The target is the tail terminator.

Target sequence: MPTAEQITTFLTDERAQDIMDTASYGGITYWATEPTDEERAGFPDDKKWIIVEGSAPHPLFPFDDEREVHGVHFLNADDIRTAYGKLLDLDQKYVNREYHGYILDSWLERTEKDGIETGNIDAGTADVIVQVAIFNEVRYG

Starting binder sequence: SEEELREIKELVELKVKSYGARKYPDPNLGVEVSYKLFRDEDGRLILEIYAKQGGKEELVAIYEVKRNEFGLIIFEQVN

Predicted starting complex, target first:
């Protein structure tokens, strides 16, 4: 089982940003929506990312839909590292075998120069990592 | 050393788990994955992965376990 220190060494701030970028660019858009300025106003000093759990009306076909928010969540790289560490457990129960395999491969293929191999972490894998970081479970999908 | 052997075994367990998850994603097929870790005649550390289904066990992968130029343990496929 990799230690928290080992995970910090290879899941660098840059690799955590890669995971969040991959998640934000399409991985989480089915359950998260863009923050408003008001939602951003409470942004804690020790956090780096905001995730708004909810939905917004379609910009072209809004019909009677209203913006719905179920939670406003703030994350930093350590939150991502904590979730990633839970997912490296051989007996983890958070994600299916396929996502687990990709996550394990990202660790096994780590390098000294670049840290974990985020090429194994596609939109779906980034999504479940972010969900574990926020909810301690995969809630959506 | 004892510490190095422990490090290798932990990574081997992760590698074998990943191999099984990637190659046999459907758990209902009843495929059991196991391994052997040993040194060959040339002193290379060899990881053999076996898959067992329906009472039949097959060698499905062979890796050399070695350190790269930066000291990280890697798995280089032989077959």
């Amino acid at each position: 089982m990799p230690t928290a220190e080992q995970i910090t060494t290879f899941l660098t701030d840059e690799r955590a940003q890669d995971i969040m970028d991959t998640a934000s660019y399409g991985g989480i858009t089915y359950w998260a929506t863009e923050p408003t300025d008001e939602e951003r106003a409470g942004f804690p000093d020790d956090k780096k990312w905001i995730i708004v759990e909810g939905s917004a009306p379609h910009p072209l076909f809004p019909f009677d839909d209203e913006r719905e928010v179920h939670g406003v969540h703030f994350l930093n790289a350590d939150d991502i590292r904590t979730a990633y560490g839970k997912l490296l457990d051989l007996d983890q129960k958070y994600v299916n075998r396929e996502y687990h395999g990709y996550i394990l491969d990202s660790w096994l293929e780590r390098t000294e120069k670049d840290g974990i191999e985020t090429g194994n972490i596609d939109a779906g894998t980034a999504d479940v990592i972010v969900q574990v970081a926020i909810f301690n479970e995969v809630r959506y999908g | 050393s004892e510490e190095e052997l422990r490090e290798i075994k932990e990574l081997v367990e992760l590698k074998v788990k990943s191999y099984g998850a990637r190659k046999y994603p459907d758990p209902n097929l009843g495929v059991e994955v196991s391994y052997k870790l040993f040194r060959d005649e040339d002193g290379r550390l060899i990881l053999e992965i076996y898959a067992k289904q329906g009472g039949k066990e097959e060698l499905v992968a062979i890796y050399e376990v070695k350190r790269n130029e930066f000291g990280l343990i890697i798995f280089e496929q032989v077959n």

All structures and statements about binding here come from computation, not from experiment.

## Candidate 1

With alanine in place of Ser18 and aspartate in place of Ala21, both in the binder's first helix, affinity is expected to stay about the same. Ala18 still touches target Leu104 but gives up serine's hydrogen bonds to target Asp105 and the Gly101 backbone. Asp21 stays against target Arg97 and gains a hydrogen bond to His100, while binder Gly20 loses its backbone bond to Arg97. The starting design remains the current lead.

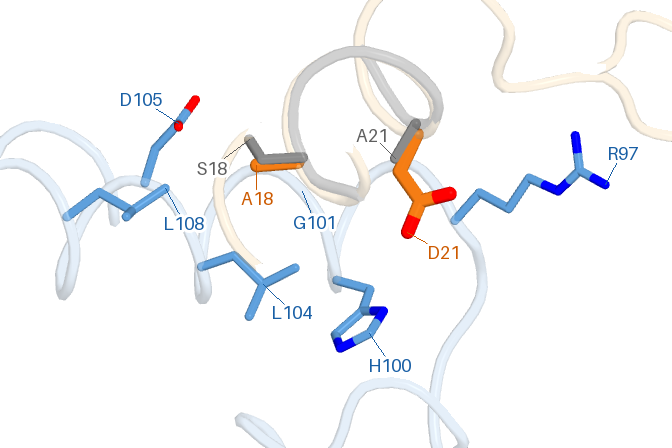
Ala18 and Asp21 near target Arg97, His100, Leu104 and Asp105, with old side chains gray, new ones orange and target residues blue. Each close-up shows one of several predicted models, with close polar atoms joined by dashes; only those that persist from model to model count as bonds in the text.

## Candidate 2

Aspartate in place of Ala21, now with valine in place of Ile74, is also expected to leave affinity largely unchanged. Neither residue at binder position 74, in the fourth strand, makes steady contact. The bond to target His100 again appears as Gly20's bond to Arg97 disappears, perhaps an even exchange. Neither edit is kept.

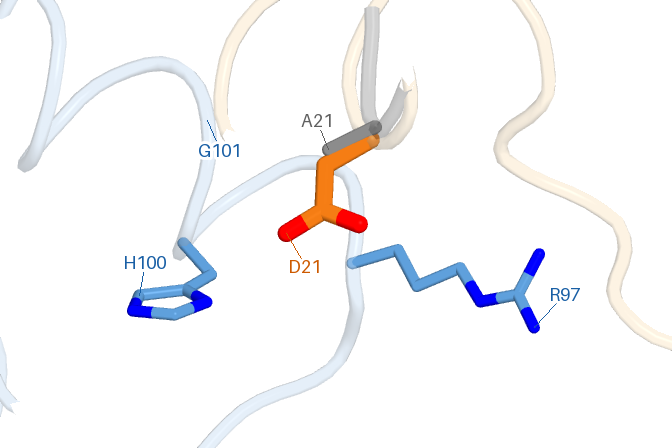
Asp21 beside target Arg97, His100 and Gly101.

## Candidate 3

Methionine in place of Leu14, valine in place of Lys15, asparagine in place of Ser18 and valine in place of Ala21 are together expected to reduce affinity greatly. The original residues all touch the target, from Leu90 to Leu108, so much of the helix's binding face changes at once. No reliable complex emerges to show which edit matters, and all are dropped.

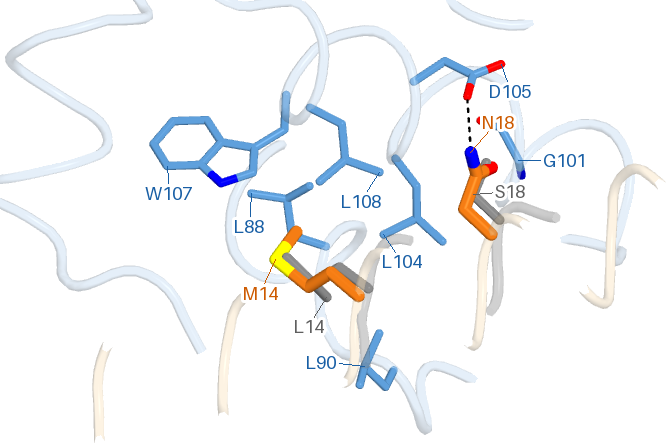
Met14 and Asn18 near target Leu90, Leu104, Asp105 and Leu108.

## Candidate 4

Glutamine in place of Glu10 and methionine in place of Ser18 bring a large expected loss of affinity. The binding arrangement becomes uncertain. Glu10 only grazes target Met1, whereas Ser18 sits against the target helix at Gly101 and Leu104, where methionine may be too long. The lead stands.

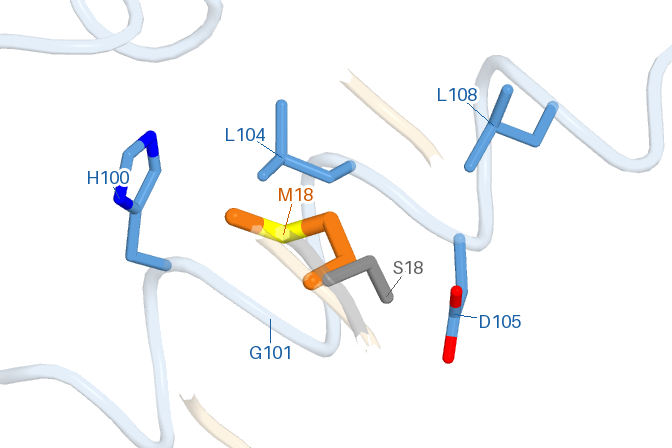
Met18, overlaid on the lead's pose, near target Gly101, Leu104 and Asp105.

## Candidate 5

In the fourth strand, valine in place of Leu72 and leucine in place of Phe75 are expected to reduce affinity sharply. In the lead, Leu72 rests on target Phe10, Arg110 and Thr111, and Phe75 brushes Leu108. Smaller side chains might underfill this patch, but no dependable pose is available to check. Both edits are discarded.

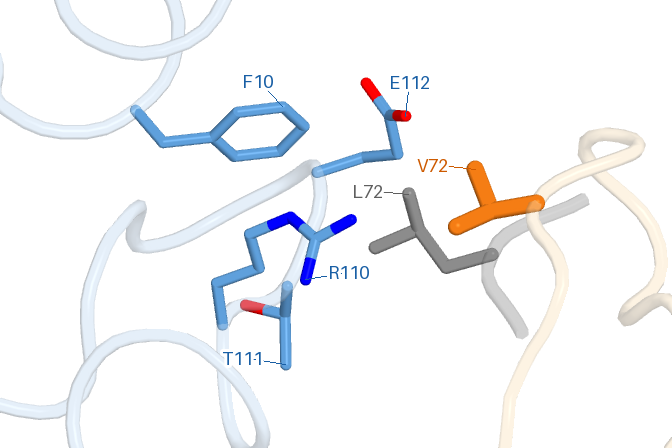
Val72 near target Phe10, Arg110, Thr111 and Glu112.

## Candidate 6

Methionine in place of Leu14, combined with aspartate in place of Ala21, is expected to enhance affinity. Leucine touches target Leu90 and Leu108; the longer, more flexible methionine keeps both and also reaches Pro2, Leu104 and Trp107. Asp21 makes the same exchange of hydrogen bonds as before. Since that brought no gain in candidates 1 and 2, fuller packing of this hydrophobic pocket is the likelier cause. This candidate becomes the current lead.

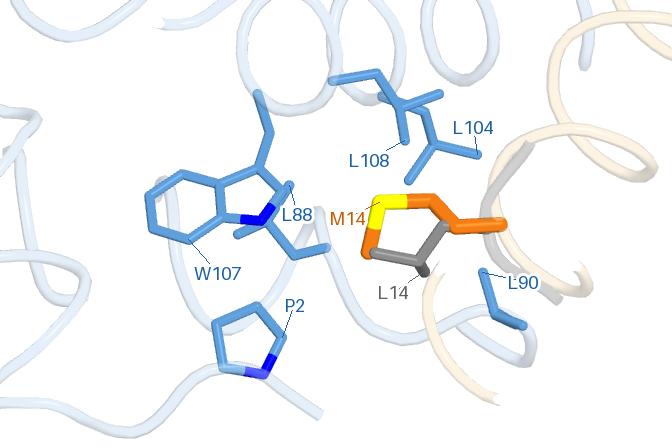
Met14 among target Pro2, Leu90, Leu104, Trp107 and Leu108.

## Candidate 7

Arginine in place of Leu11, aspartate in place of Ser18, alanine in place of Asp21 and isoleucine in place of Leu72 are expected to reduce affinity substantially. The complex cannot be placed with confidence. Charge repulsion is plausible, since Asp18 would face target Asp105 and Arg11 would lie near target Arg110. None is carried forward.

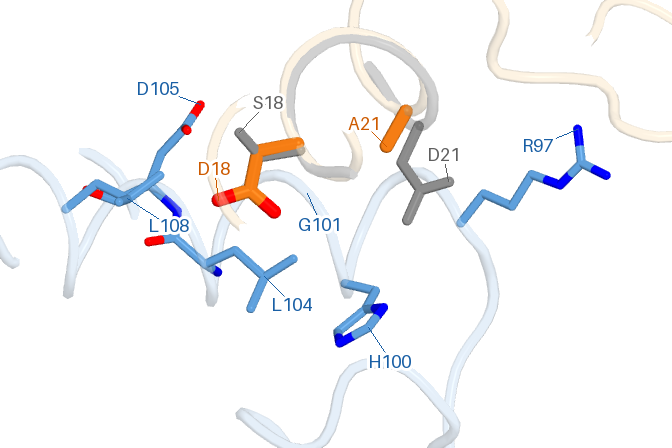
Asp18 and Ala21, overlaid on the lead's pose, near target Arg97, His100 and Asp105.

## Candidate 8

With aspartate in place of Glu10, threonine in place of Ser18, isoleucine in place of Leu72 and glutamine in place of Phe75, expected affinity falls steeply. Thr18 keeps the hydrogen bond to target Asp105, but Ile72 trades target Arg110 for Glu112. Binder Met14 loses target Leu90, and Asp21 exchanges its His100 bond for a salt bridge to Arg97. The two β-branched side chains may shift how the binder sits. The lead is unchanged.

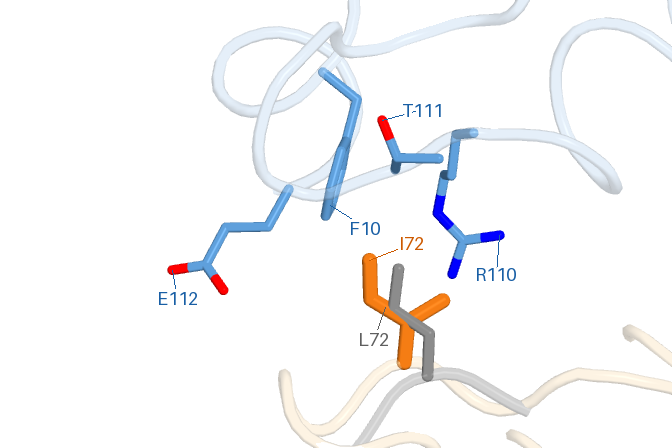
Ile72 beside target Phe10, Arg110, Thr111 and Glu112.

## Candidate 9

Lysine in place of Ser18, with alanine in place of Pro25, is expected to reduce affinity severely. No credible pose results. Lysine could in principle pair with target Asp105, but may not fit serine's space. Loop residue Pro25 only skims target Arg97 and Glu98, though its rigidity could matter. Both edits are set aside.

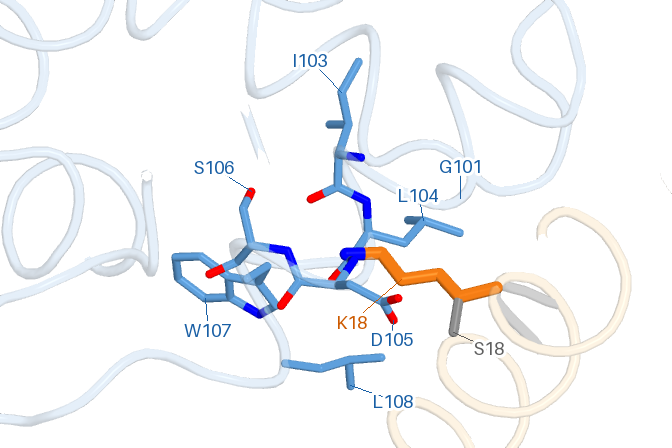
Lys18, overlaid on the lead's pose, near target Gly101, Leu104 and Asp105.

## Candidate 10

A large drop in affinity is expected from glutamate in place of Met14, lysine in place of Arg22, phenylalanine in place of Tyr24 and glutamate in place of Leu72. The pose is unresolved, but both glutamates put charge where nonpolar side chains pack, which is probably costly. Lys22 might also reproduce arginine's salt bridge to target Asp105 poorly. The lead stays.

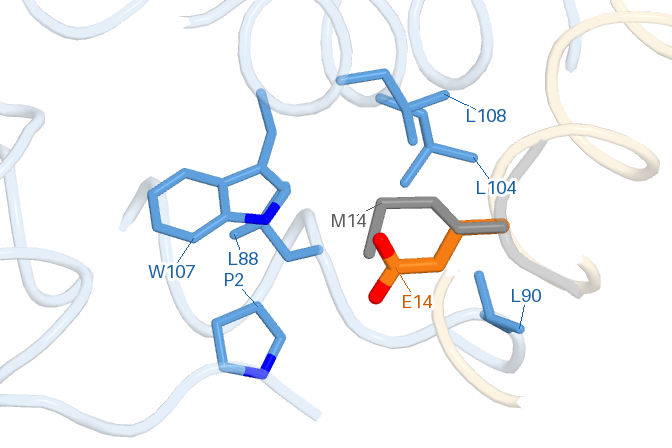
Glu14, overlaid on the lead's pose, among target Leu90, Leu104, Trp107 and Leu108.

## Candidate 11

Glutamine in place of Glu13 and asparagine in place of Ser18 are expected to reduce affinity considerably. Position 13 remains at the fringe, by target Leu90. Asn18 hydrogen-bonds to target Asp105 and the Gly101 backbone, yet binder Lys15 and Lys17 lose their packing on target Leu108 and Leu104, and Asp21 switches from His100 to Arg97. The larger residue may prop the helices apart despite its bonds. Neither edit is retained.

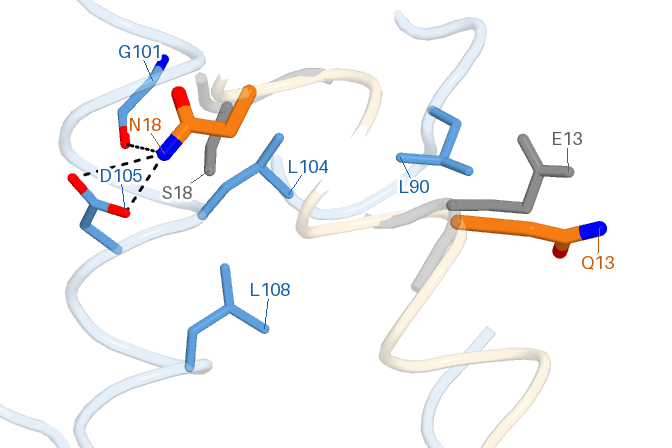
Asn18 and Gln13 near target Leu90, Gly101, Leu104 and Asp105.

## Candidate 12

With histidine in place of Ser18 and isoleucine in place of Arg22, affinity is expected to be much lower. His18 touches more of the target than serine does, but binder Met14 loses target Leu90, Leu104 and Leu108. Ile22 gives up arginine's salt bridge to target Asp105 and its packing on Gly101 and Tyr102. Either loss could outweigh the local gain, and the pair is dropped.

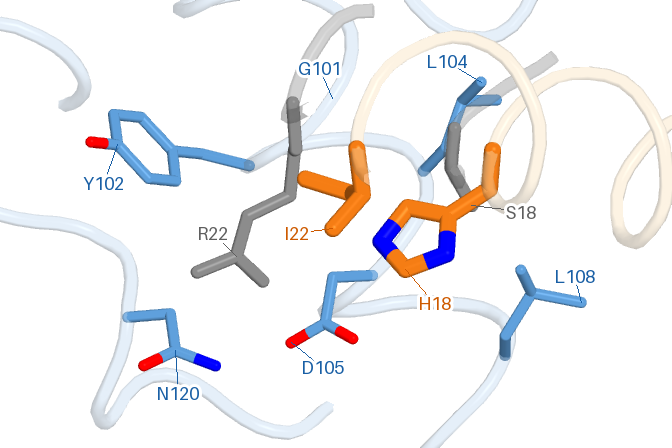
His18 and Ile22 near target Gly101, Tyr102, Leu104 and Asp105.

## Candidate 13

Lysine in place of Glu10 and alanine in place of Arg22 are expected to reduce affinity drastically. The modelled complex is unreliable. In the lead, Glu10 hydrogen-bonds to the backbone of target Met1, and Arg22 pairs with Asp105. Alanine has neither the reach nor the charge for that role, though Lys10 may contribute to the loss. The lead holds.

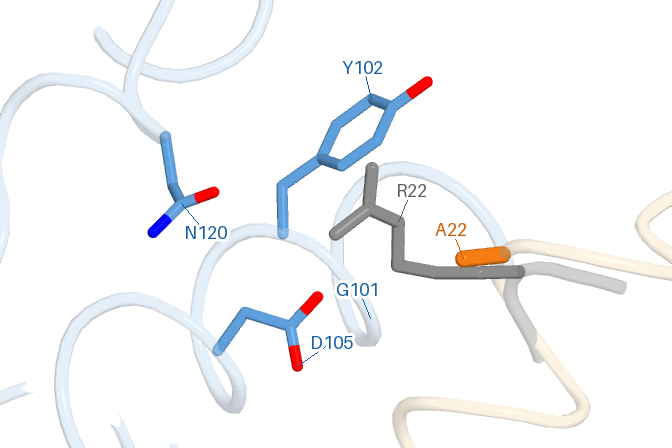
Ala22 near target Gly101, Tyr102 and Asp105.

## Candidate 14

For glycine in place of Glu10 and tyrosine in place of Arg22, the expected loss of affinity is large. Neither new residue holds a steady contact, so bulk alone seems no substitute for arginine. Glycine may also loosen the helix, and binder Met14 slips off target Leu90. These edits go no further.

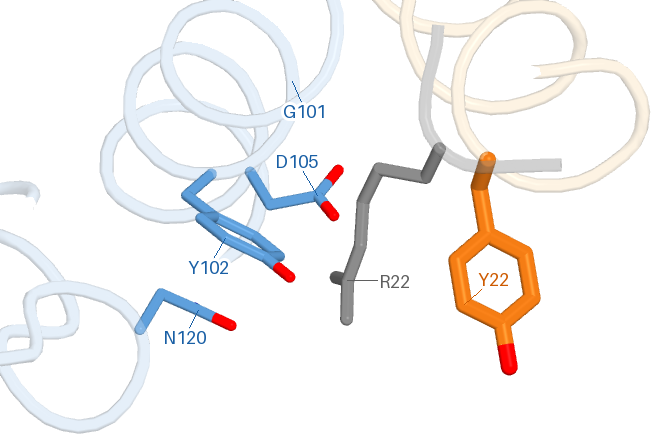
Tyr22 near target Gly101, Tyr102 and Asp105.

## Candidate 15

Aspartate in place of Glu4, alanine in place of Ser18, asparagine in place of Asp26 and glutamate in place of Arg39 are expected to enhance affinity. Positions 4 and 39 have no steady target contact, and loop position 26 only grazes target Arg97. Ala18 keeps target Leu104 but loses Gly101 and the bond to Asp105. Alanine is small and favors helices, yet candidate 1 also carried it without benefit, and the contacts do not explain the gain. All four edits enter the current lead.

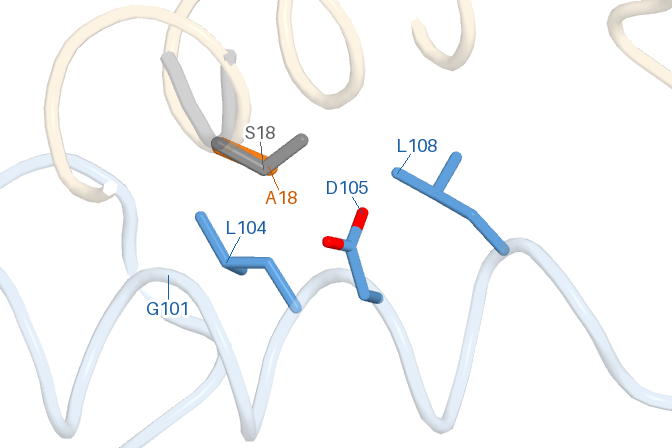
Ala18 beside target Gly101, Leu104, Asp105 and Leu108.

## Candidate 16

Tyrosine in place of Leu11 and isoleucine in place of Pro27 leave expected affinity about level. Where leucine makes only glancing contact, Tyr11 hydrogen-bonds to target Trp107 and Arg110 and lies against Leu108 and Arg110. Ile27 rests on target Arg97 as proline does. The added contacts bring no evident net benefit, and the lead is kept.

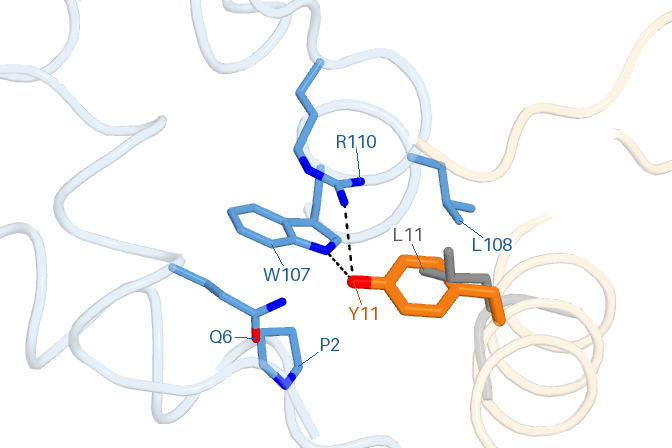
Tyr11 beside target Trp107, Leu108 and Arg110.

## Candidate 17

Lysine in place of Met14, arginine in place of Pro27, arginine in place of Leu72 and leucine in place of Phe75 are expected to reduce affinity greatly. No trustworthy pose is found. Lys14 would bring charge into the hydrophobic pocket, while Arg27 and Arg72 would approach target Arg97 and Arg110, so several causes are plausible. All are discarded.

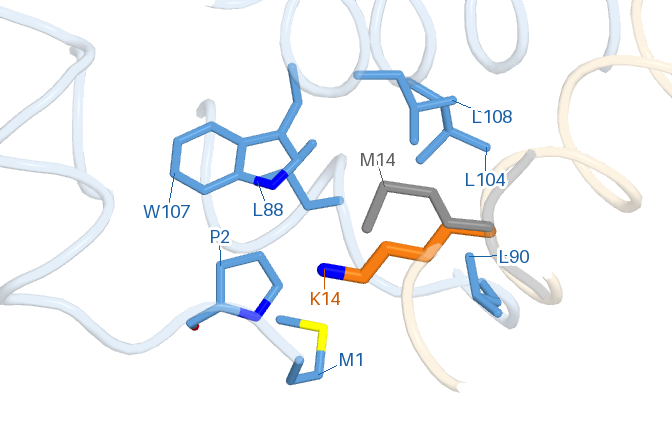
Lys14, overlaid on the lead's pose, among target Leu90, Leu104, Trp107 and Leu108.

## Candidate 18

With arginine in place of Glu10, glutamine in place of Arg22, leucine in place of Phe70 and lysine in place of Leu72, a steep decline in affinity is expected. Gln22 keeps the packing on target Gly101 and Tyr102 but replaces the Asp105 salt bridge with neutral hydrogen bonds. Leu70 loses target Glu112. Lys72 bonds to the backbone of target Leu108 and Arg110 but leaves Phe10 and Thr111. The new bonds apparently cannot repay these losses, and the lead stands.

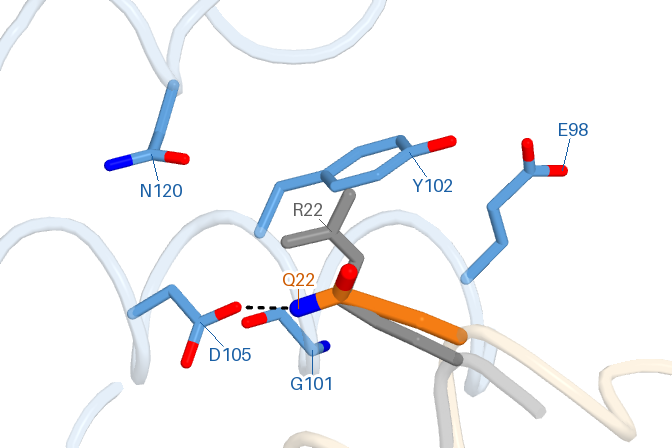
Gln22 beside target Gly101, Tyr102 and Asp105.

## The resulting design

Candidate 15 is the best overall, with a confidently modelled interface and a predicted affinity far above that of the start. It carries Met14 and Asp21 from candidate 6, plus Asp4, Ala18, Asn26 and Glu39.

Final binder sequence: SEEDLREIKELVEMKVKAYGDRKYPNPNLGVEVSYKLFEDEDGRLILEIYAKQGGKEELVAIYEVKRNEFGLIIFEQVN

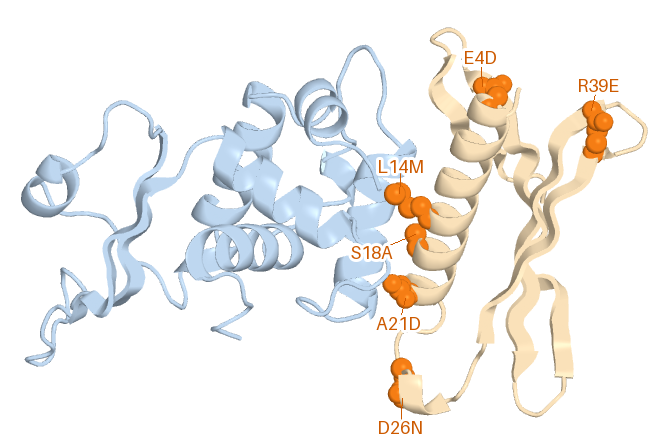
The whole final complex, with the target pale blue, the binder pale orange and side chains that differ from the start as orange spheres.

The predictions favor a binder helix lying closely along the target from Arg97 to Leu108, though with edits always made in groups, each position's preference is an inference. Binder position 14 suits a flexible, nonpolar methionine in the pocket of target Pro2, Leu90, Leu104, Trp107 and Leu108, with binder Lys15 and Lys17 packing alongside. Position 18 suits alanine or serine, and position 22 an arginine that covers target Gly101 and Tyr102 and pairs with Asp105. Position 21 accepts alanine or aspartate against target Arg97, which the binder's Tyr24 backbone and Pro27 also engage. A second patch favors leucine at 72 against target Phe10, Arg110 and Thr111, flanked by binder Phe70 and Phe75.

The predictions disfavor charge at 14, anything larger than serine at 18, and replacing Arg22 or Leu72, even with similar residues. Extra hydrogen bonds appear to be poor compensation when the surrounding packing is lost.